The target was a ketosteroid isomerase-like protein from Solirubrobacter.

Target sequence: MDLHPAMAGHLHAVTQDAHALRDVWATDGVLEFPYATADMTARIEGVDALVAYFDGARRWGDWTFTLVDEVQDEARRLIVAEIHAEAVWVETGRPYVQDYVIWMRLDEAGRIRSWREYWDKARV

Starting nanobody (VHH), numbered sequentially along the chain: QVQLQESGGGLVQAGGSLRLSCKASGITFSYYIMTWYRQAPGKERELVALIPSSGTIYTVDSVKGRFTISRDNVQNTVYLEMNNLKPEDTAVYYCNAERGFNVPGYWGQGTQVTVSS

This is the structural model for those sequences.
């Protein structure tokens, strides 16, 4: 089972080349972190902000992403996915393991309009 | 101990200029995204500008062309150059440092900017 192409494009962009976000995101797309606390970024509006945010924010490397399960609602252009992720902390080489839930909505052109990302803060 | 110290706020007349500084200690500054936020009375805190270690800049439309963010990775300092200030720019300005990807960041205590007409 493979990741949805837009989801794979986003994950490649944020881990490899933030400028590639422009090929995948709607210009006015919004990324949200609903579990963010007051000391975290909770919302990023627009692809220019997304590029700046992810360009050079490097705490992990050697990323792998595995699709665990997904549900699609084609009428709403909604994909909900469980993604297992493994990486290492760049400063220490310490393993990082995370399990994400992503609620992604696409526009009519198939670009990301909304991305809601849920993670386990205890694992960070 | 991580510490972010803002300075450079104050009272200025409309059309004037201020330069905010935020000096960071206790972090490896080059790994951090530096962001200026502001909060006016009775409003939610809003992003003003951000600059990652790569130097790619984002500035919100309401201040674009008037405010410039920059960083000095040798002095561990981020700046916000504010020109042509307007009364609606009146707010407490906060410096934020984060590594991104859902990791808690650090906040300064804020510096007041007041623009009188």
């Amino acid at each position: 089972m493979d990741l949805h192409p837009a989801m794979a494009g986003h994950l490649h962009a944020v881990t490899q080349d933030a400028h590639a976000l422009r090929d995948v995101w709607a210009t006015d797309g919004v990324l949200e972190f609903p579990y963010a606390t007051a000391d975290m970024t909770a919302r990023i509006e627009g692809v220019d902000a997304l590029v700046a945010y992810f360009d050079g924010a490097r705490r992990w490397g050697d990323w792998t992403f595995t699709l665990v399960d997904e549900v699609q609602d084609e009428a709403r252009r909604l994909i909900v996915a469980e993604i297992h992720a493994e990486a290492v902390w760049v400063e220490t080489g310490r393993p990082y393991v995370q399990d994400y839930v992503i609620w992604m909505r696409l526009d009519e052109a198939g670009r990301i309009r909304s991305w809601r990302e849920y993670w386990d803060k205890a694992r960070v | 101990q991580v510490q972010l110290q803002e300075s450079g706020g104050g009272l200025v007349q409309a059309g004037g200029s201020l330069r905010l500084s935020c000096k960071a200690s206790g972090i490896t500054f080059s790994y951090y995204i530096m962001t200026w936020y502001r909060q006016a009375p009775g409003k939610e805190r809003e992003l003003v500008a951000l600059i990652p270690s790569s130097g790619t800049i984002y500035t919100v439309d309401s201040v674009k062309g008037r405010f410039t963010i920059s960083r000095d990775n040798v002095q561990n300092t981020v700046y916000l150059e504010m020109n042509n200030l307007k009364p609606e720019d009146t707010a407490v300005y906060y410096c934020n440092a984060e590594r991104g990807f859902n990791v808690p960041g650090y906040w300064g205590q804020g510096t007041q900017v007041t623009v009188s007409s």

All structures and binding effects described here were predicted by computation, and none was measured in an experiment.

## Round 1: Y31R/L50K/R99F/G100S

Predicted binding was reduced by Y31R/L50K/R99F/G100S, and the starting design remained the parent sequence. The salt bridge to target Glu91 passed from CDR3 Arg99 to the new CDR1 Arg31, while binder Phe99 and Ser100 lay against target Arg59. In CDR2, Lys50 lacked leucine's contact with target Ala52, and binder Ile33 and Pro52 also lost packing. These losses may have outweighed the gains, although no single substitution could be blamed.

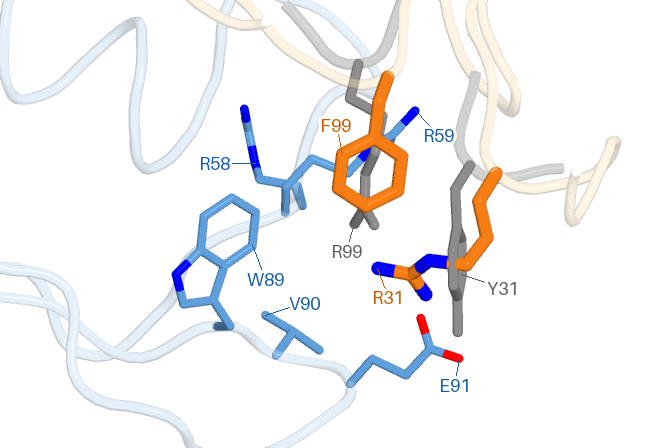
R99F and Y31R near target Arg59 and Glu91, with old side chains in gray, new ones in orange and target residues in blue. The close-ups each come from a single predicted structure, whose polar contacts are dashed; some don't hold up in repeat predictions, and the text doesn't count them.

## Round 2: P52G/S53N

The CDR2 pair P52G/S53N was superior by the score and became the parent sequence. Glycine gave up most of proline's packing against target Ala52 and Asp55, but binder Asn53 settled against target Gly56, which serine had only grazed. A more flexible loop may have fitted this stretch better, though the two effects were not separated.

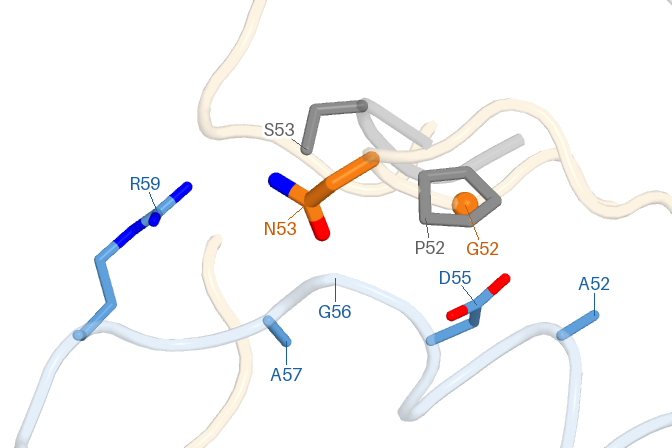
P52G and S53N beside target Ala52, Asp55 and Gly56.

## Round 3: L50F/G105N

With L50F/G105N, predicted affinity decreased. Binder Phe50 kept leucine's contacts with target Ala52 and Tyr53 and reached Ala49 on the same helix. In CDR3, Asn105 retained the backbone hydrogen bond to target Asp39 and added packing there. The extra contacts did not explain the decline, and both substitutions were dropped.

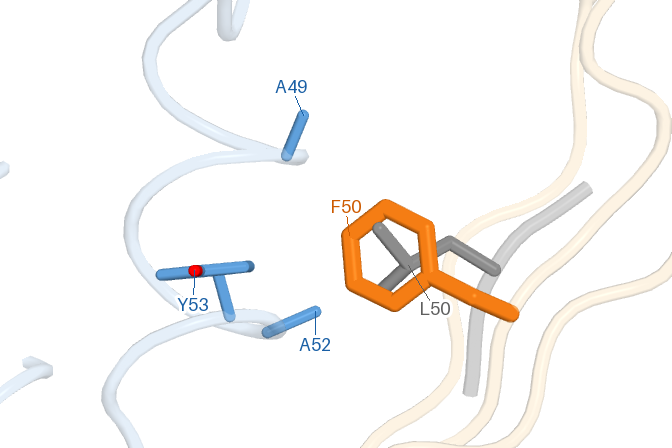
L50F against target Ala49, Ala52 and Tyr53.

## Round 4: G105H

G105H alone was inferior by the score and was not adopted. Histidine preserved glycine's backbone bond to target Asp39, lay along the Asp39 to Thr41 loop and hydrogen-bonded to Thr41. Elsewhere, binder Phe101 exchanged contact with target Trp60 for Phe33 and Tyr53. That rearrangement may have carried a cost, since the local contacts looked favorable.

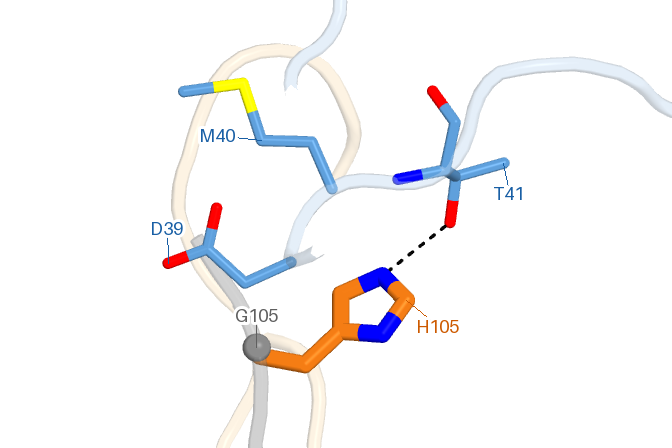
G105H alongside target Asp39, Met40 and Thr41.

## Round 5: Y58E

Predicted affinity decreased sharply with Y58E. Tyr58 in CDR2 had rested on Asp48 and Ala49 of the target helix. Glutamate still touched both, but placed its negative charge close to that of Asp48. Repulsion, perhaps together with loss of the broad aromatic surface, was the likely cause.

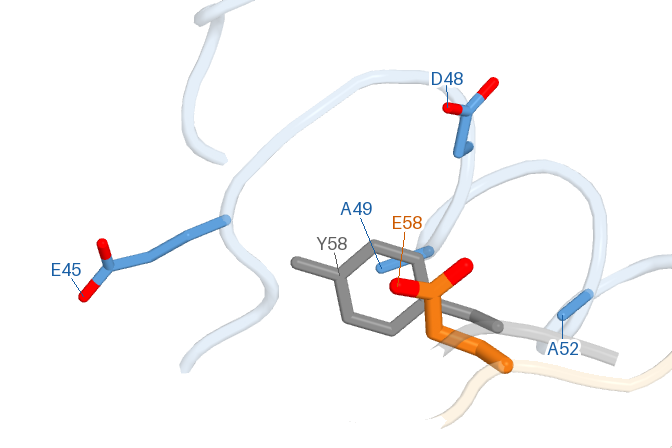
Y58E facing target Asp48 and Ala49.

## Round 6: F101P

F101P improved predicted binding and was carried forward. In CDR3, Phe101 had contacted target Phe54 and Trp60, whereas proline nestled against target Phe33, Tyr53 and Phe54 and bonded to Arg59 through its backbone. Hydrogen bonds also appeared from binder Gly100 to target Tyr53 and from binder Asn53 to target Ala57. The compact ring may have let the loop sit more closely among the aromatic side chains.

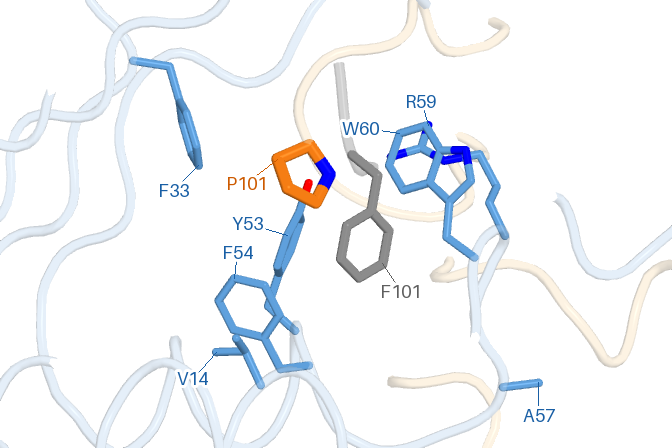
F101P among target Phe33, Tyr53, Phe54 and Trp60.

## Round 7: L50E/T56F/G100W/N102W

The L50E/T56F/G100W/N102W variant was inferior to the parent sequence by the score, and it docked differently. Binder positions 50 and 56 left the area around target Ala52 for Arg94, with which Glu50 formed a salt bridge. Binder Trp100 reached target Trp119 and Lys121, and binder Trp102 reached target Val14 and Thr15. The earlier pose may have been unable to accommodate the added bulk and charge.

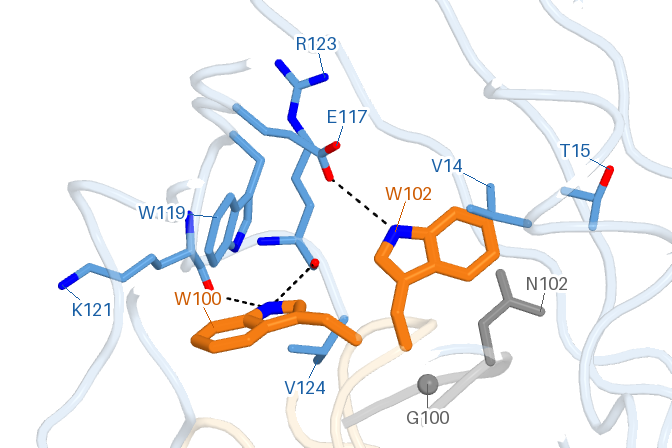
N102W and G100W near target Val14, Thr15, Trp119 and Lys121, with the old binder overlaid on the new pose.

## Round 8: Y31F

Y31F left predicted binding essentially unchanged, and tyrosine was retained. This CDR1 residue had only brushed target Ala57, and phenylalanine made similarly marginal contact with target Glu91. The hydroxyl group therefore appeared to contribute little.

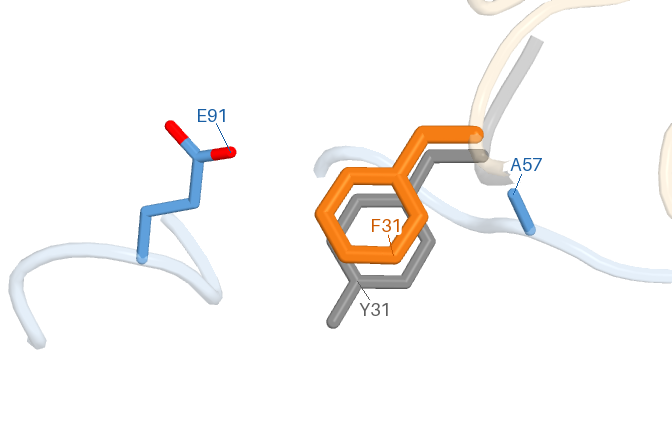
Y31F near target Ala57 and Glu91.

## Round 9: P101R/N102G

Predicted binding was greatly reduced by P101R/N102G. Binder Arg101 kept contact with target Phe33 but lost proline's packing against Tyr53 and Phe54, and it approached the positive charge of target Arg59. Binder Gly102 gave up most of asparagine's contact with target Trp119. Repulsion and lost packing were both plausible contributors.

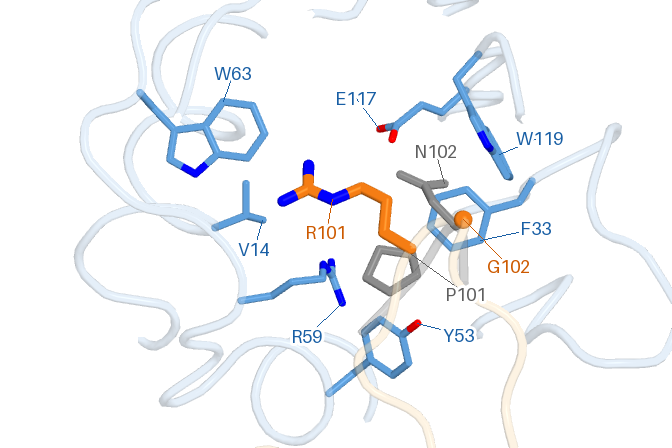
P101R and N102G near target Phe33, Tyr53, Arg59 and Trp119.

## Round 10: I33Q/G52D/N53D/G100E

I33Q/G52D/N53D/G100E was far inferior by the score, and the variant could not be placed reliably on the target. In the parent sequence, binder Ile33 and Gly100 had engaged target Tyr53, while binder Gly52 and Asn53 lay near target Asp55 and Gly56. Acidic side chains beside Asp55 may have been repelled, but no dependable contacts were available to confirm this.

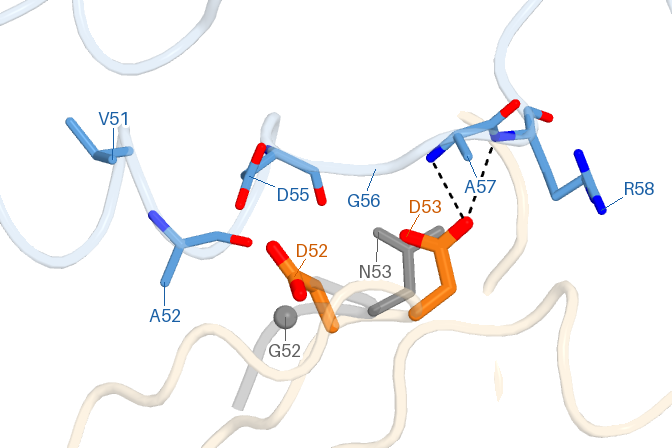
N53D and G52D with target Ala52, Asp55, Gly56 and Ala57.

## Round 11: Y58E

Y58E, now made in the parent sequence carrying Pro101, again decreased predicted affinity. Glutamate kept tyrosine's contacts with target Asp48 and Ala49 but recreated the like-charge pairing with Asp48. Binder Pro101 also lost its backbone bond to target Arg59. A penalty in both backgrounds supported the inference that an acid was unsuited to this position.

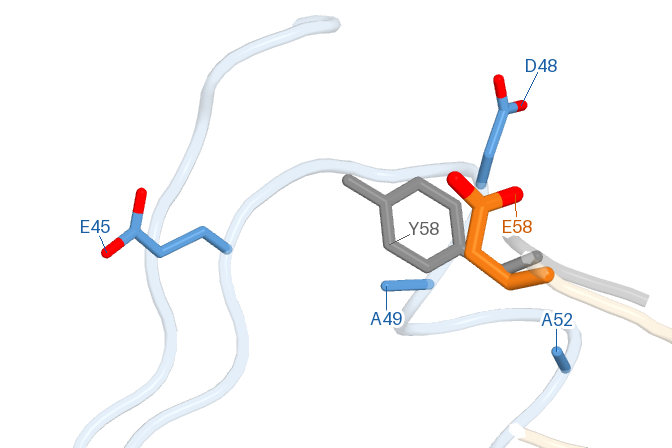
Y58E near target Glu45, Asp48 and Ala49.

## Round 12: N102I

The N102I substitution reduced predicted binding. Isoleucine maintained asparagine's contact with target Trp119 and added Trp60, but its CDR3 neighbors fared less well. Binder Pro101 lost its bond to target Arg59, binder Arg99 approached that same positive residue, and binder Pro104 lost contact with target Asp39. The branched side chain may have disturbed the loop, though the contacts did not establish a cause.

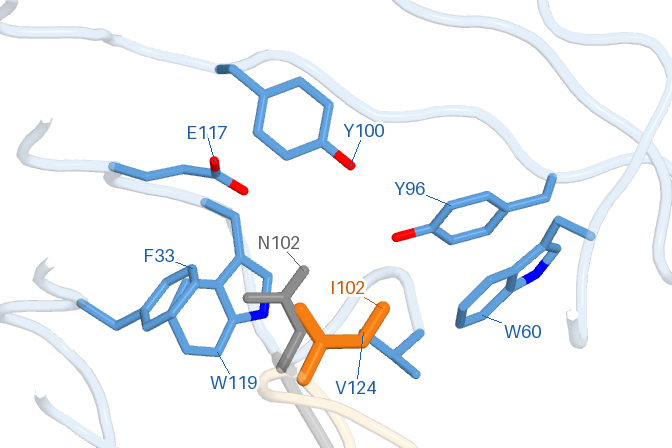
N102I among target Phe33, Trp60 and Trp119.

## Round 13: I57L

Predicted affinity was about the same with I57L, which was not kept. Both side chains at this CDR2 position only skimmed target Ala52. The changes around target Arg59 seen in the previous two rounds recurred without a clear penalty, suggesting that they alone had not caused those declines.

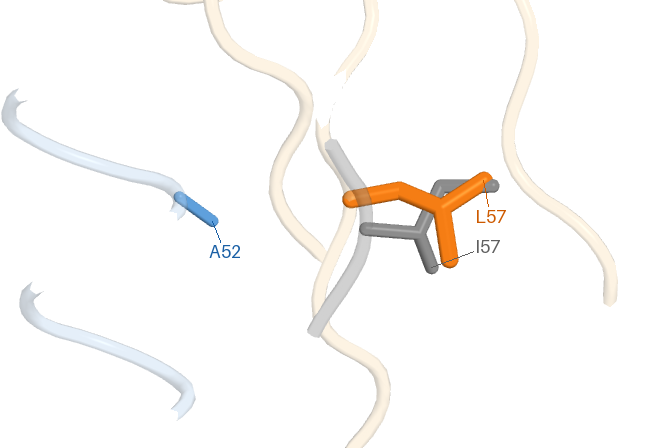
I57L beside target Ala52.

## Round 14: G52P/N53L/Y58R/G100N

A large decrease in predicted affinity followed G52P/N53L/Y58R/G100N, and no trustworthy binding arrangement emerged. The set restored a rigid proline to CDR2, removed the asparagine that had bonded to target Ala57, and replaced the tyrosine on the target helix. It also added a side chain to the glycine beside target Tyr53. The individual effects could not be resolved.

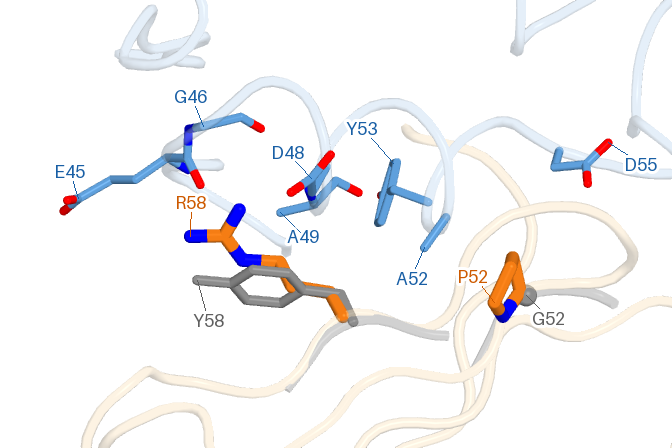
Y58R and G52P near target Asp48, Ala52 and Asp55, with the variant overlaid on the earlier design's pose.

## Round 15: N53S/I57T/V103A/G105H

N53S/I57T/V103A/G105H increased predicted affinity, and all four substitutions entered the parent sequence. Binder Ser53 preserved the hydrogen bond to the backbone of target Ala57, neighboring Ser54 gained a backbone bond to target Asp55, and binder Thr57 remained peripheral. In CDR3, Ala103 surrendered valine's packing against target Arg59, and Pro104 withdrew from target Asp39 and Met40. Binder His105 covered both of those residues and hydrogen-bonded to target Thr41.

Because G105H alone had been unfavorable with the same local contacts, its effect may have depended on its surroundings, such as the smaller Ala103 or the earlier Pro101. The gain could equally have come from the other substitutions.

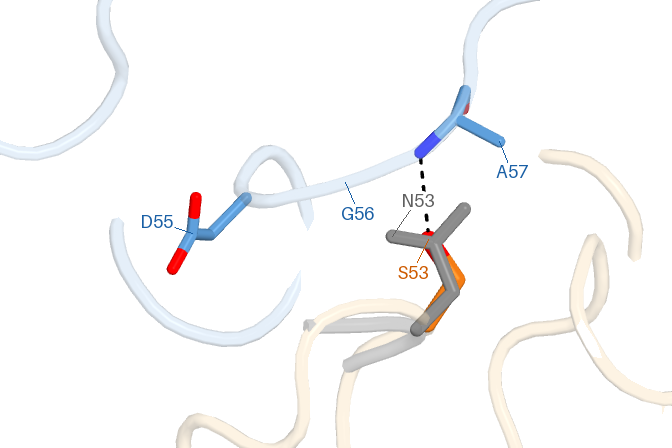
N53S beside target Asp55, Gly56 and Ala57.

## Round 16: P101S

P101S was comparable by the score, so proline stayed. Serine still contacted target Phe33 and bonded to Arg59, but traded packing against target Tyr53 and Phe54 for a backbone hydrogen bond to Tyr53. Small size and backbone bonding thus seemed to matter more here than proline's rigidity.

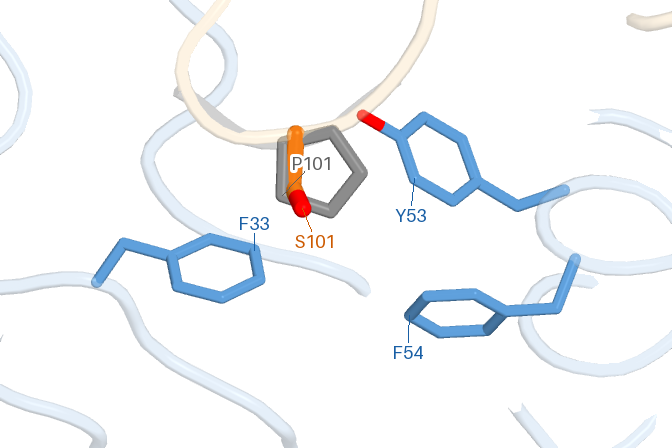
P101S among target Phe33, Tyr53 and Phe54.

## Round 17: S53I

With S53I, predicted binding was effectively unchanged, and serine was retained. Isoleucine lost the hydrogen bond to target Ala57 but lay against Gly56 and Ala57 and formed a backbone bond to Asp55. CDR3 meanwhile lost hydrogen bonds to target Arg58 and Arg59. The gains and losses apparently balanced.

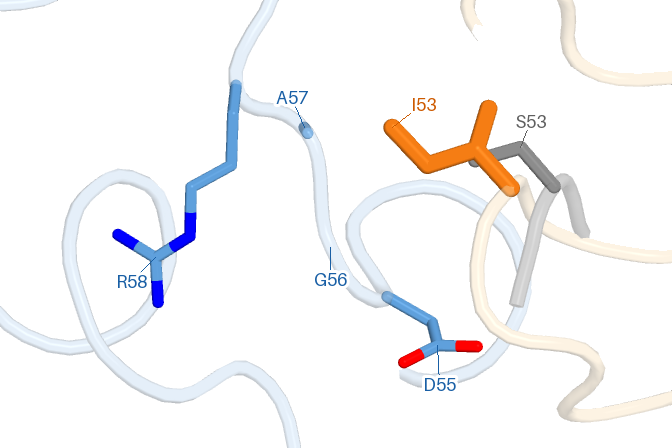
S53I alongside target Asp55, Gly56 and Ala57.

## Round 18: I33F/T56H/G100M/A103Y

The I33F/T56H/G100M/A103Y variant was far inferior by the score, and its position on the target was uncertain. Every substitution added bulk, including those at binder Ile33, which had rested on target Tyr53, and binder Thr56, which had hydrogen-bonded to target Asp55. Crowding was a plausible but unconfirmed explanation.

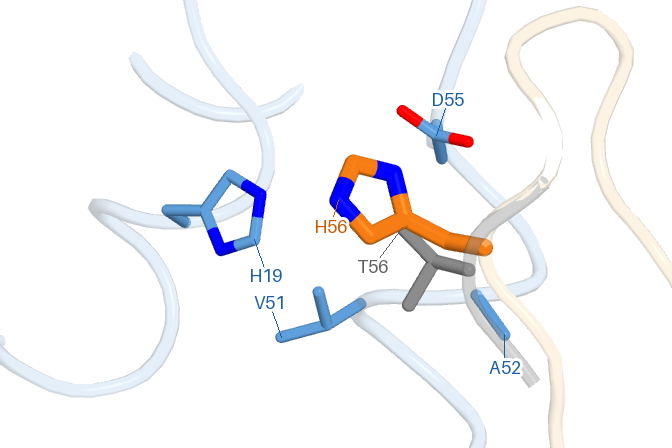
T56H with target His19, Val51, Ala52 and Asp55.

## Final design and target preferences

The best design came from round 15 and was far superior to the start by the score. It carried P52G/I57T/F101P/V103A/G105H, with position 53 having returned to serine.

Final sequence: QVQLQESGGGLVQAGGSLRLSCKASGITFSYYIMTWYRQAPGKERELVALIGSSGTTYTVDSVKGRFTISRDNVQNTVYLEMNNLKPEDTAVYYCNAERGPNAPHYWGQGTQVTVSS

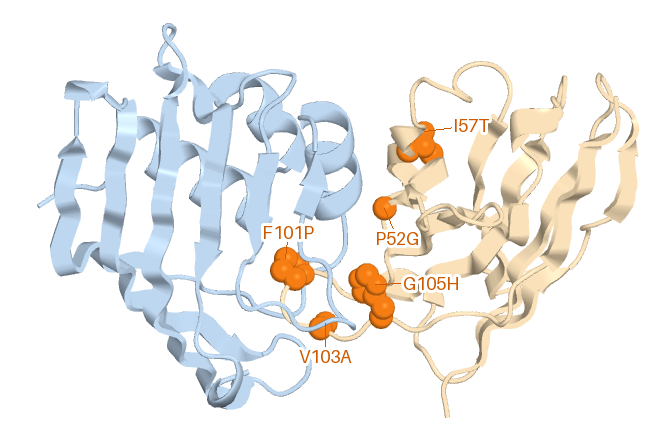
The final complex, with the target in pale blue, the binder in pale orange and side chains that differ from the start as orange spheres.

In this confidently modelled interface, the predictions favored hydrophobic or aromatic side chains against the target helix, with binder Ile33 and Leu50 on target Tyr53 and binder Tyr58 on target Asp48 and Ala49. Small CDR2 residues suited the adjoining loop, where binder Ser54 and Thr56 hydrogen-bonded to target Asp55. Binder position 53 accepted serine or isoleucine, and positions 31 and 57 tolerated conservative changes.

In CDR3, Glu98 hydrogen-bonded to target Thr41 and Tyr53, and Arg99 engaged target Arg58 and Arg59, although neither was tested alone. The predictions favored a compact proline or serine at binder position 101, facing the target's aromatic cluster, and asparagine over isoleucine at 102, beside target Trp119. Binder His105, on the target's Asp39 to Thr41 loop, was favored only in combination with other substitutions.

The clearest feature to avoid was an acid at binder position 58, next to target Asp48. Less directly, the combined substitutions argued against a positive charge at binder position 101, acids near target Asp55, and several bulky side chains introduced together. Overall, the predictions favored compact loops that hydrogen-bonded to the target backbone over larger side chains that merely added contacts.